The binder covered a surface of the DUF192 domain-containing protein from Terrihabitans made up of a short helix, neighbouring strands and the loops around them, with charged, aromatic and methionine side chains. All structures and binding effects described here were computed, and none was measured.

Target sequence: MTVAAQAAGFSPLTIETKSGAHAFQVEVAADDTTRATGLMYRRTLDADKGMLFDFGRTQPVAMWMQNTYVALDMVFILPDGTVHRVEDHTTPLSTRSIESGVDVRYVLELPAGTADRIGIVRGSKVKHAIIGK

Starting minibinder, 81 residues: ELKEKIYTFKEAGYKVTVYAVAPEGVSDELIEKLAKEAAKEVAEKAAKTKTIMVAPILLKLGEDEIVDLRIYAAPLTEEDQ

Folding the sequences together gives this model.
């Protein structure tokens, strides 16, 4: 039943990896306020939930981190939905920014450890209604 | 007890949105001042590389006073101007 997918603020997203297709329900951060807040105030995040940032343009993105702990995986996504870079939760041992490295349009935030669990790597494909539009 | 504020600034060719969370005892005027200073710093750094930035900044004002600033900075568009 897809009733939960129709709840306010969530929409389906699929990540295709070597281990198969993996389904998520995501909130979309596509305005300045939601992009600023992201998921960082969430105390819990279900394993099938996440946030898809749409920056509305394609350019370099940096996720600047001031503390040594981030409870999320970050997936940097090209305009066509191809994953360019994945940063897992172990990166925060430094206080450096996490940079896309190339022009990207989207960032997907997932529960820490998700990328390792389902095998998200450069070249994985992300499908969502807003990607490619 | 915490309070939340949201600000928008134009700095260094960037539109900077700051979502601030602070203890109730921190004055609104101080929160805005800190947000503007942080926005300027982030925008100036972002402008050097023409980078969109998402930046969490924690400011410790005293032993029990932490201001949490969440910053989204992107180049100004024609719609912003």
């Amino acid at each position: 039943m897809t009733v939960a997918a129709q709840a306010a603020g969530f929409s389906p997203l699929t990540i295709e990896t070597k281990s198969g297709a993996h389904a998520f329900q995501v909130e979309v951060a596509a305005d300045d306020t939601t992009r600023a807040t992201g998921l960082m105030y969430r105390r819990t995040l279900d394993a099938d939930k996440g946030m898809l940032f749409d920056f509305g343009r394609t350019q370099p993105v940096a996720m600047w981190m001031q503390n040594t702990y981030v409870a999320l995986d970050m997936v940097f996504i090209l305009p066509d939905g191809t994953v360019h870079r994945v940063e897992d939760h172990t990166t925060p041992l430094s206080t450096r920014s996490i940079e896309s490295g190339v022009d990207v349009r989207y960032v997907l935030e997932l529960p820490a450890g998700t990328a390792d669990r389902i095998g998200i790597v450069r070249g994985s494909k992300v499908k969502h209604a807003i990607i490619g539009k | 007890e915490l309070k939340e504020k949201i600000y928008t600034f134009k700095e260094a060719g960037y539109k900077v949105t700051v979502y601030a969370v602070a203890p109730e005892g921190v004055s609104d005027e101080l929160i805005e001042k800190l947000a503007k200073e942080a926005a300027k710093e982030v925008a100036e750094k972002a402008a050097k590389t023409k980078t969109i930035m998402v930046a969490p900044i924690l400011l410790k004002l005293g032993e029990d006073e932490i201001v949490d600033l969440r910053i989204y900075a992107a180049p100004l568009t024609e719609e912003d101007q």

The binder's third strand paired with the target backbone from Pro60 to Trp64, while its second and fourth strands faced the target helix carrying Asp32, Arg35 and Ala36. At each step, a script made one or two swaps in the parent sequence, meaning the best binder so far.

Step 1 was p.Lys15Ser/p.Tyr72Met. Binder Lys15 had formed a salt bridge with target Asp32, and Tyr72 had rested against target Asp32, Arg35, Ala36 and Phe55, hydrogen bonding to Arg35. The pair was expected to hurt binding and was dropped. No reliable pose emerged, possibly because two polar links to the helix went at once.

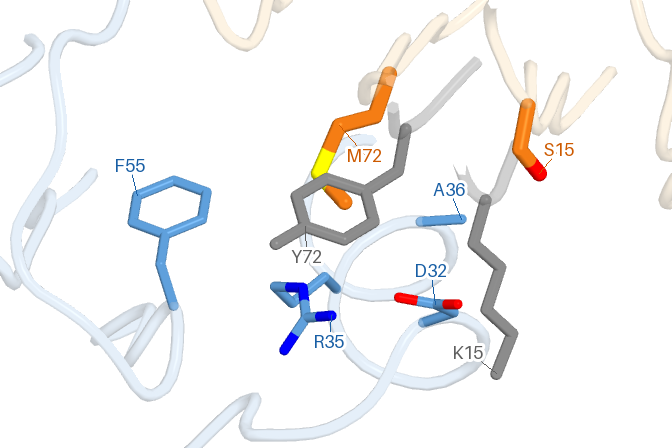
The p.Lys15Ser/p.Tyr72Met swaps, with old side chains gray, new ones orange, and target Asp32, Arg35, Ala36 and Phe55 blue. Throughout, dashed lines are the polar contacts of just the one model drawn; the discussion ignores those that don't recur across predictions.

Step 2, p.Lys15Tyr/p.Thr51Tyr, replaced the same lysine and a loop threonine that had touched target Pro60, Val61 and Ala62. These swaps were expected to hurt, so the parent sequence stayed. The binder could not be placed with confidence, which might reflect the missing charge, the added bulk or both.

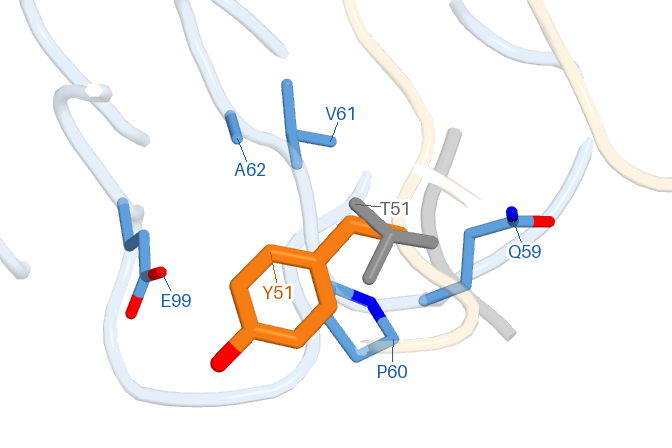
The p.Thr51Tyr swap beside target Gln59, Pro60, Val61, Ala62 and Glu99.

Step 3 made p.Tyr72Asn alone, removing the ring that lay against the target helix and Phe55. It was expected to hurt and was discarded. The pose became uncertain; a short, neutral amide probably replaced neither the ring's packing nor its hold on target Arg35.

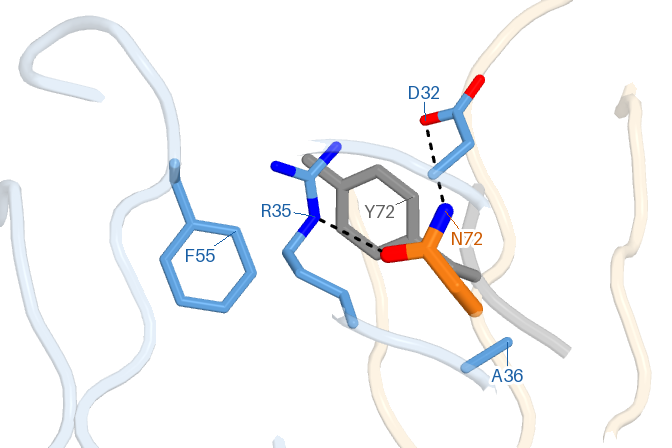
The p.Tyr72Asn swap with target Asp32, Arg35, Ala36 and Phe55.

Step 4, p.Pro56Asn, changed a third-strand proline that had contacted target Met40, Trp64 and Met65. This swap was expected to help and entered the parent sequence. Asn56 lay against target Met65 and made backbone hydrogen bonds with Trp64 and Gln66. Proline lacks a backbone NH, so replacing it likely let the strand pairing extend. Binder Glu41, Val42 and Ile57 also reached target Trp64, although Tyr19 and Val21 left target Tyr41.

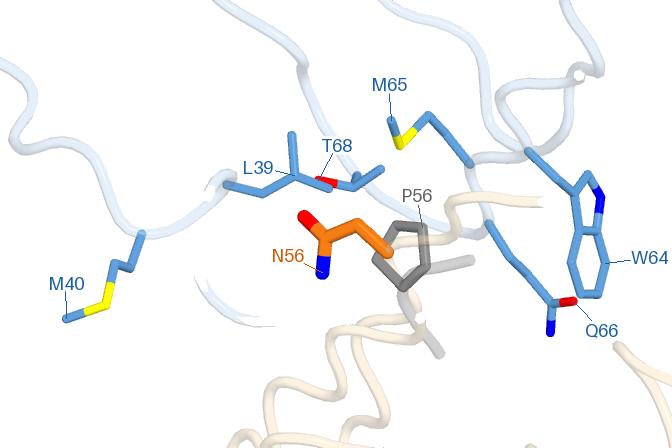
The p.Pro56Asn swap among target Met40, Trp64, Met65, Gln66 and Thr68.

Step 5 was p.Tyr19Phe/p.Val54Leu. Binder Tyr19 had touched target Thr37, while Val54 had met target Phe55 and Met63 and paired with the backbone of Ala62 and Trp64. Little change in binding was expected, and the pair was not kept. Leu54 reproduced the valine's contacts, and Phe19 added target Ala36 and Met40 without evident benefit.

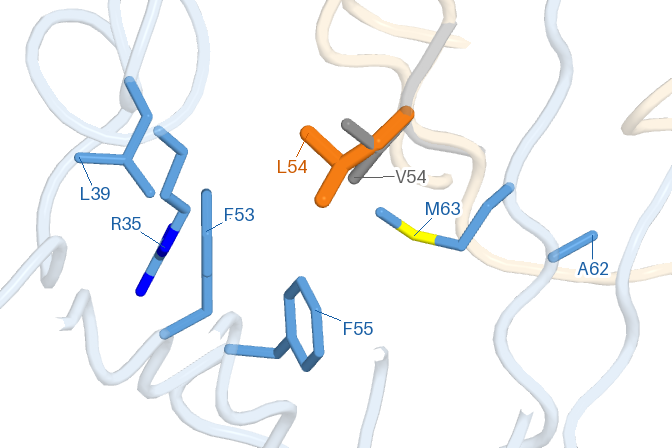
The p.Val54Leu swap near target Arg35, Phe53, Phe55, Ala62 and Met63.

Step 6, p.Tyr72Leu, again replaced the tyrosine that covered target Phe55 and hydrogen bonded to Arg35. It was expected to hurt greatly and was rejected. No dependable pose remained, suggesting that a hydrophobic side chain alone was insufficient beside this charged stretch of helix.

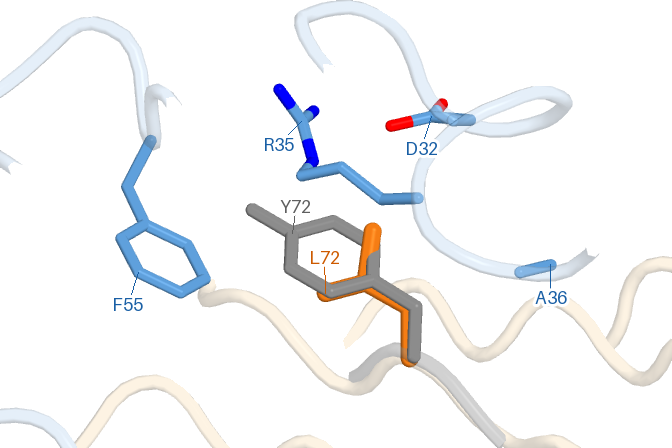
The p.Tyr72Leu swap facing target Asp32, Arg35, Ala36 and Phe55.

Step 7 made p.Met53Gly/p.Val54Ala in the pairing strand, where Met53 had leaned on target Ala62 and Trp64, and Val54 on Phe55 and Met63. Expected to hurt severely, the pair was dropped. The binder had no trustworthy placement. Both swaps removed nonpolar surface, and glycine tends to destabilize strands, so packing and strand shape may both have suffered.

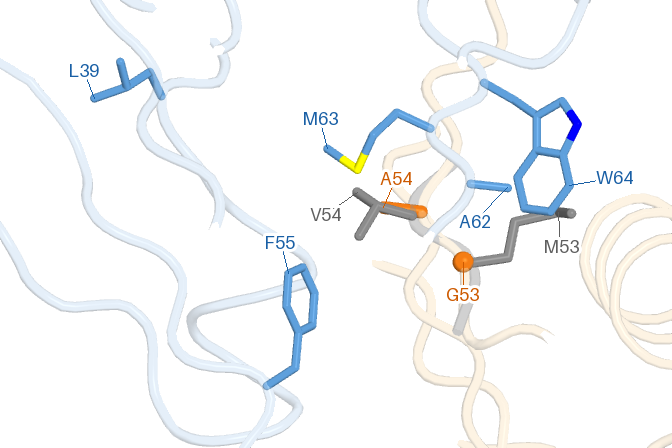
The p.Met53Gly/p.Val54Ala swaps with target Phe55, Ala62, Met63 and Trp64.

Step 8 was p.Val54Leu/p.Leu58Pro. Binder Val54 had sat against target Phe55 and Met63; Leu58 had bonded to the backbone of target Gln66 and touched Asn67 and Thr68. Together the swaps were expected to help, and both were carried forward. Leu54 kept the valine's contacts, Pro58 rested on Gln66 without the backbone bond, and binder Tyr19 and Val21 regained target Tyr41. Proline may have stiffened the strand's end, but neither swap was tested alone.

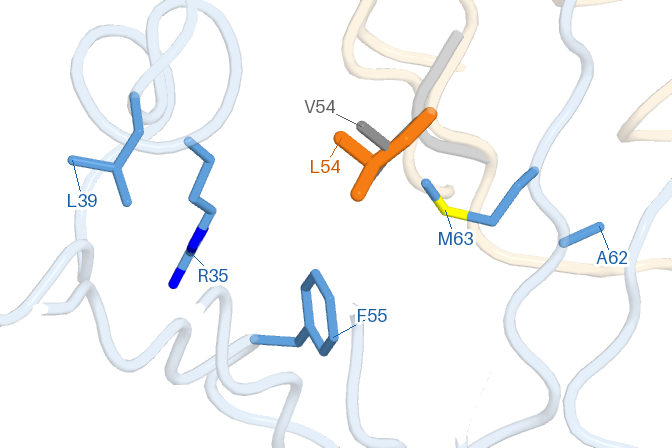
The p.Val54Leu swap beside target Arg35, Leu39, Phe55, Ala62 and Met63.

Step 9, p.Arg70Gly/p.Tyr72Asp, altered the fourth strand. Binder Arg70 had contacted target Ala36 and Met40, with a hydrogen bond to the Ala36 backbone and a salt bridge to Glu109. Tyr72 had still covered the helix and Phe55. The combination was expected to help and became the parent sequence. Gly70 only grazed the target, but Asp72 formed a salt bridge with target Arg35. Binder Thr17 gained a hydrogen bond to Asp32, and Leu54 reached Arg35. Charge pairing could explain why aspartate fared differently from methionine, asparagine and leucine, though the swap at position 70 may also have contributed.

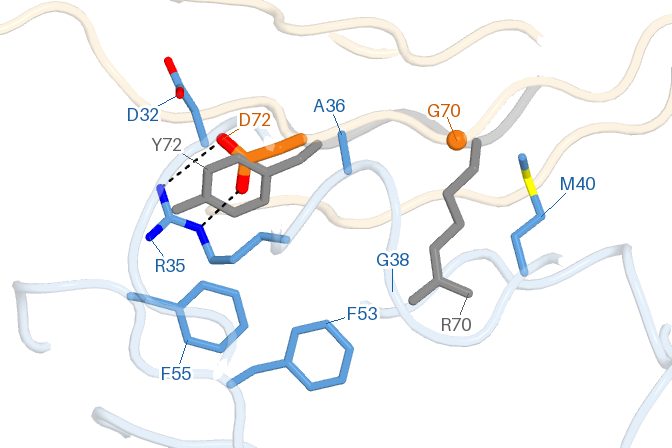
The p.Arg70Gly/p.Tyr72Asp swaps among target Asp32, Arg35, Ala36, Met40 and Phe55.

Step 10, p.Ile71Val, shortened a residue that had only brushed target Ala36. It was expected to make little difference and was left out. Valine stayed just as marginal, probably because this side chain pointed away from the interface.

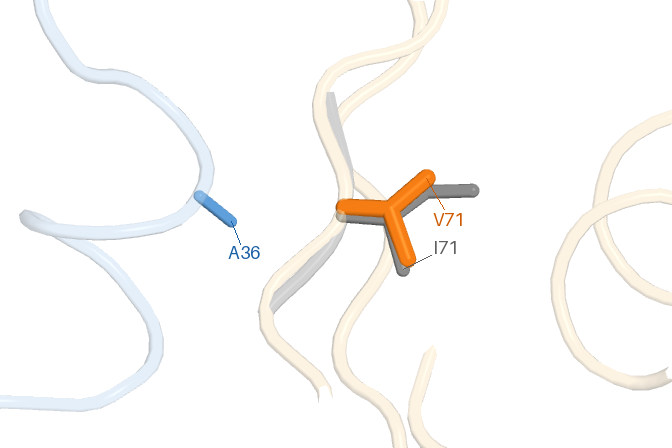
The p.Ile71Val swap near target Ala36.

Step 11 was p.Glu41Asp/p.Leu69Tyr. Binder Glu41 had touched target Trp64, and Leu69 had scarcely reached target Met40. Binding was expected to stay much the same, and the parent sequence was retained. Asp41 had no stable target contact and Tyr69 remained peripheral, suggesting that neither position contributed much.

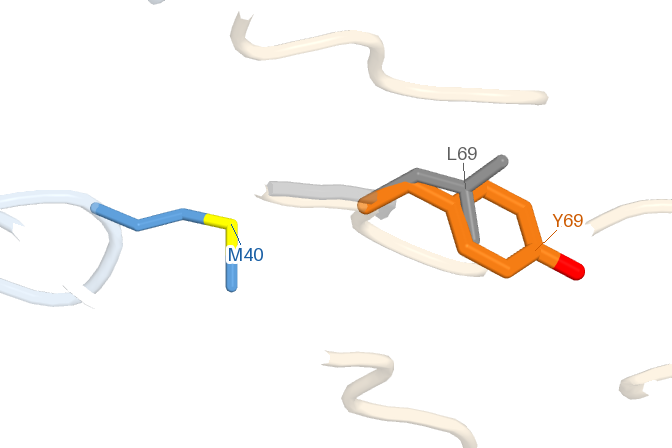
The p.Leu69Tyr swap near target Met40.

Step 12 made p.Lys45Arg/p.Asp68Leu. Binder Lys45 had lain against target Trp64, while Asp68 had contacted target Met40 and Tyr41 and hydrogen bonded to the latter. The pair was expected to help and was adopted. Both new residues kept the same neighbours, without that hydrogen bond. Leucine plausibly suited the methionine and aromatic ring better than a carboxylate did, and arginine can stack on tryptophan, but their effects were not separated.

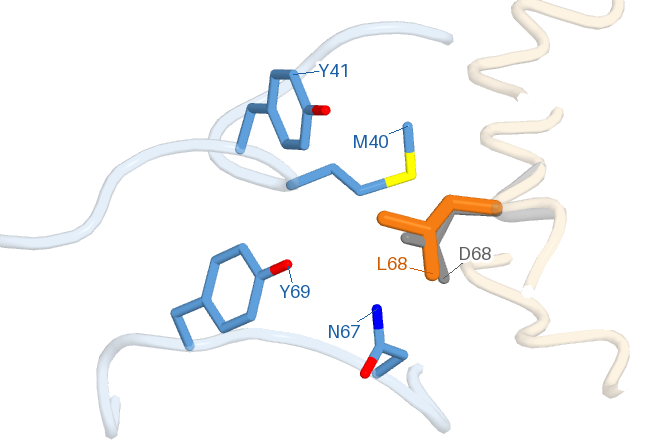
The p.Asp68Leu swap with target Met40, Tyr41, Asn67 and Tyr69.

Step 13, p.Ile57Leu, changed a residue in glancing contact with target Trp64 and Gln66. It was expected neither to help nor to hurt, and was not kept. Leu57 met both residues more fully, so closer contact here apparently added little.

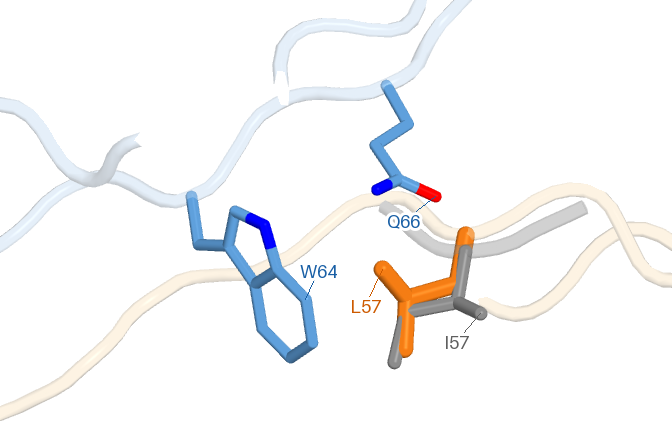
The p.Ile57Leu swap beside target Trp64 and Gln66.

Step 14, p.Tyr19Met/p.Ile57Phe, replaced that same isoleucine and a tyrosine that had covered target Ala36, Thr37 and Met40. No appreciable effect was expected, and the parent sequence stood. Met19 only skimmed the target, Phe57 lay on Gln66, and target Tyr41 traded contact with binder Leu2 for a hydrogen bond with Glu4. Small gains and losses may have cancelled.

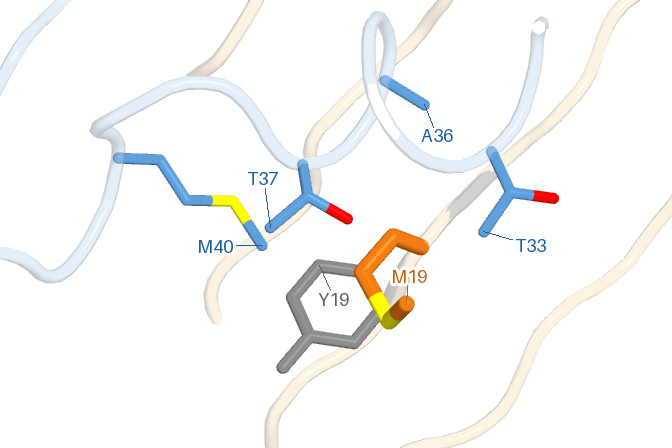
The p.Tyr19Met swap with target Thr33, Ala36, Thr37 and Met40.

Step 15 was p.Thr17Asn/p.Thr51Tyr. Binder Thr17 had hydrogen bonded to target Asp32 and touched Ala36, and Thr51 had rested on target Pro60. The swaps were expected to hurt badly and were discarded. Tyr51 nevertheless added target Val61, Ala62 and a hydrogen bond to Glu99. Asn17 kept its bond but lost Ala36, and binder Asp72 came close to target Asp32. Repulsion between these acids may have mattered, as may Tyr51, which also appeared in step 2.

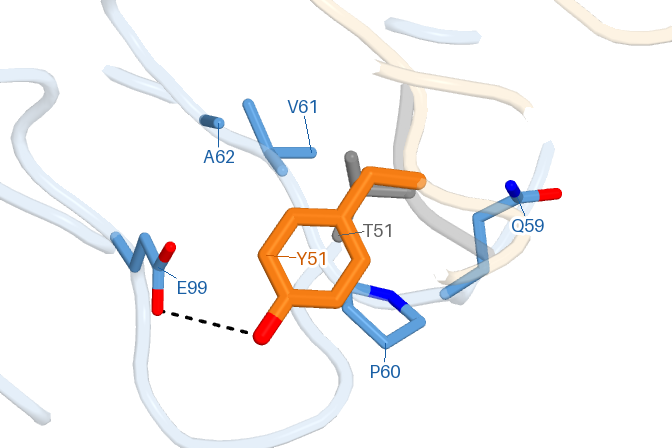
The p.Thr51Tyr swap among target Gln59, Pro60, Val61, Ala62 and Glu99.

Step 16 made p.Tyr19Met/p.Glu78Pro. Binder Tyr19 had contacted target Ala36, Thr37 and Met40, whereas Glu78 had no lasting target contact. The pair was expected to leave binding about level and was not adopted. Met19 retained only Met40 and Pro78 stayed clear, suggesting that the ring at position 19 was dispensable.

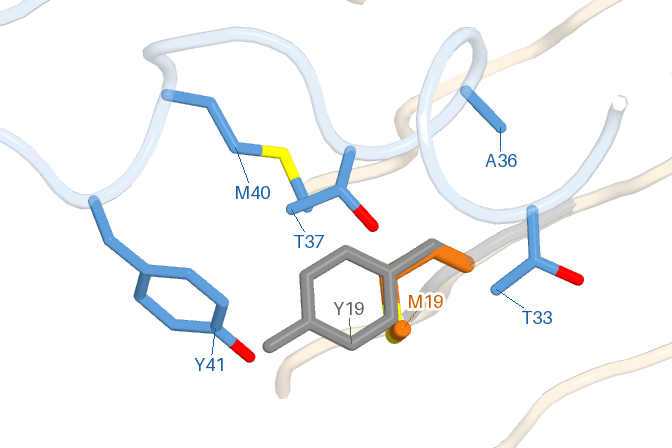
The p.Tyr19Met swap near target Thr33, Ala36, Thr37, Met40 and Tyr41.

The best design came from step 12 and carried p.Lys45Arg/p.Val54Leu/p.Pro56Asn/p.Leu58Pro/p.Asp68Leu/p.Arg70Gly/p.Tyr72Asp. It was predicted to bind far better than the start, with a confidently modelled interface.

Final sequence: ELKEKIYTFKEAGYKVTVYAVAPEGVSDELIEKLAKEAAKEVAERAAKTKTIMLANIPLKLGEDEIVLLGIDAAPLTEEDQ

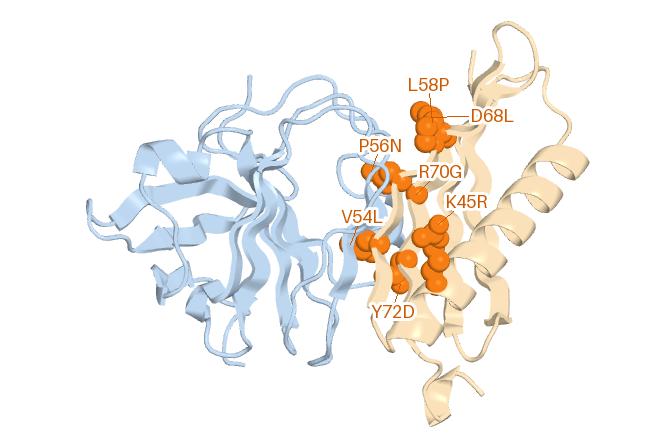
The whole final complex, with the target pale blue, the binder pale orange and side chains that differ from the start as orange spheres.

Overall, the predictions favored a binder strand paired through positions 52, 54 and 56 with the target backbone from Pro60 to Gln66, including a free backbone NH at 56. Nonpolar side chains at 52 to 54 covered target Phe55, Met63 and Trp64, with binder Val42 and Arg45 also against Trp64. At the target helix, the favored design set Lys15 and Thr17 against Asp32, and Asp72, accompanied by Gly70, against Arg35, while Leu68 met target Met40 and Tyr41. Binder positions 19, 57, 69 and 71 tolerated the swaps tried. The predictions disfavored proline at 56, trimming 53 and 54 together, methionine, asparagine or leucine at 72, and the paired swaps that removed Lys15 or placed tyrosine at 51.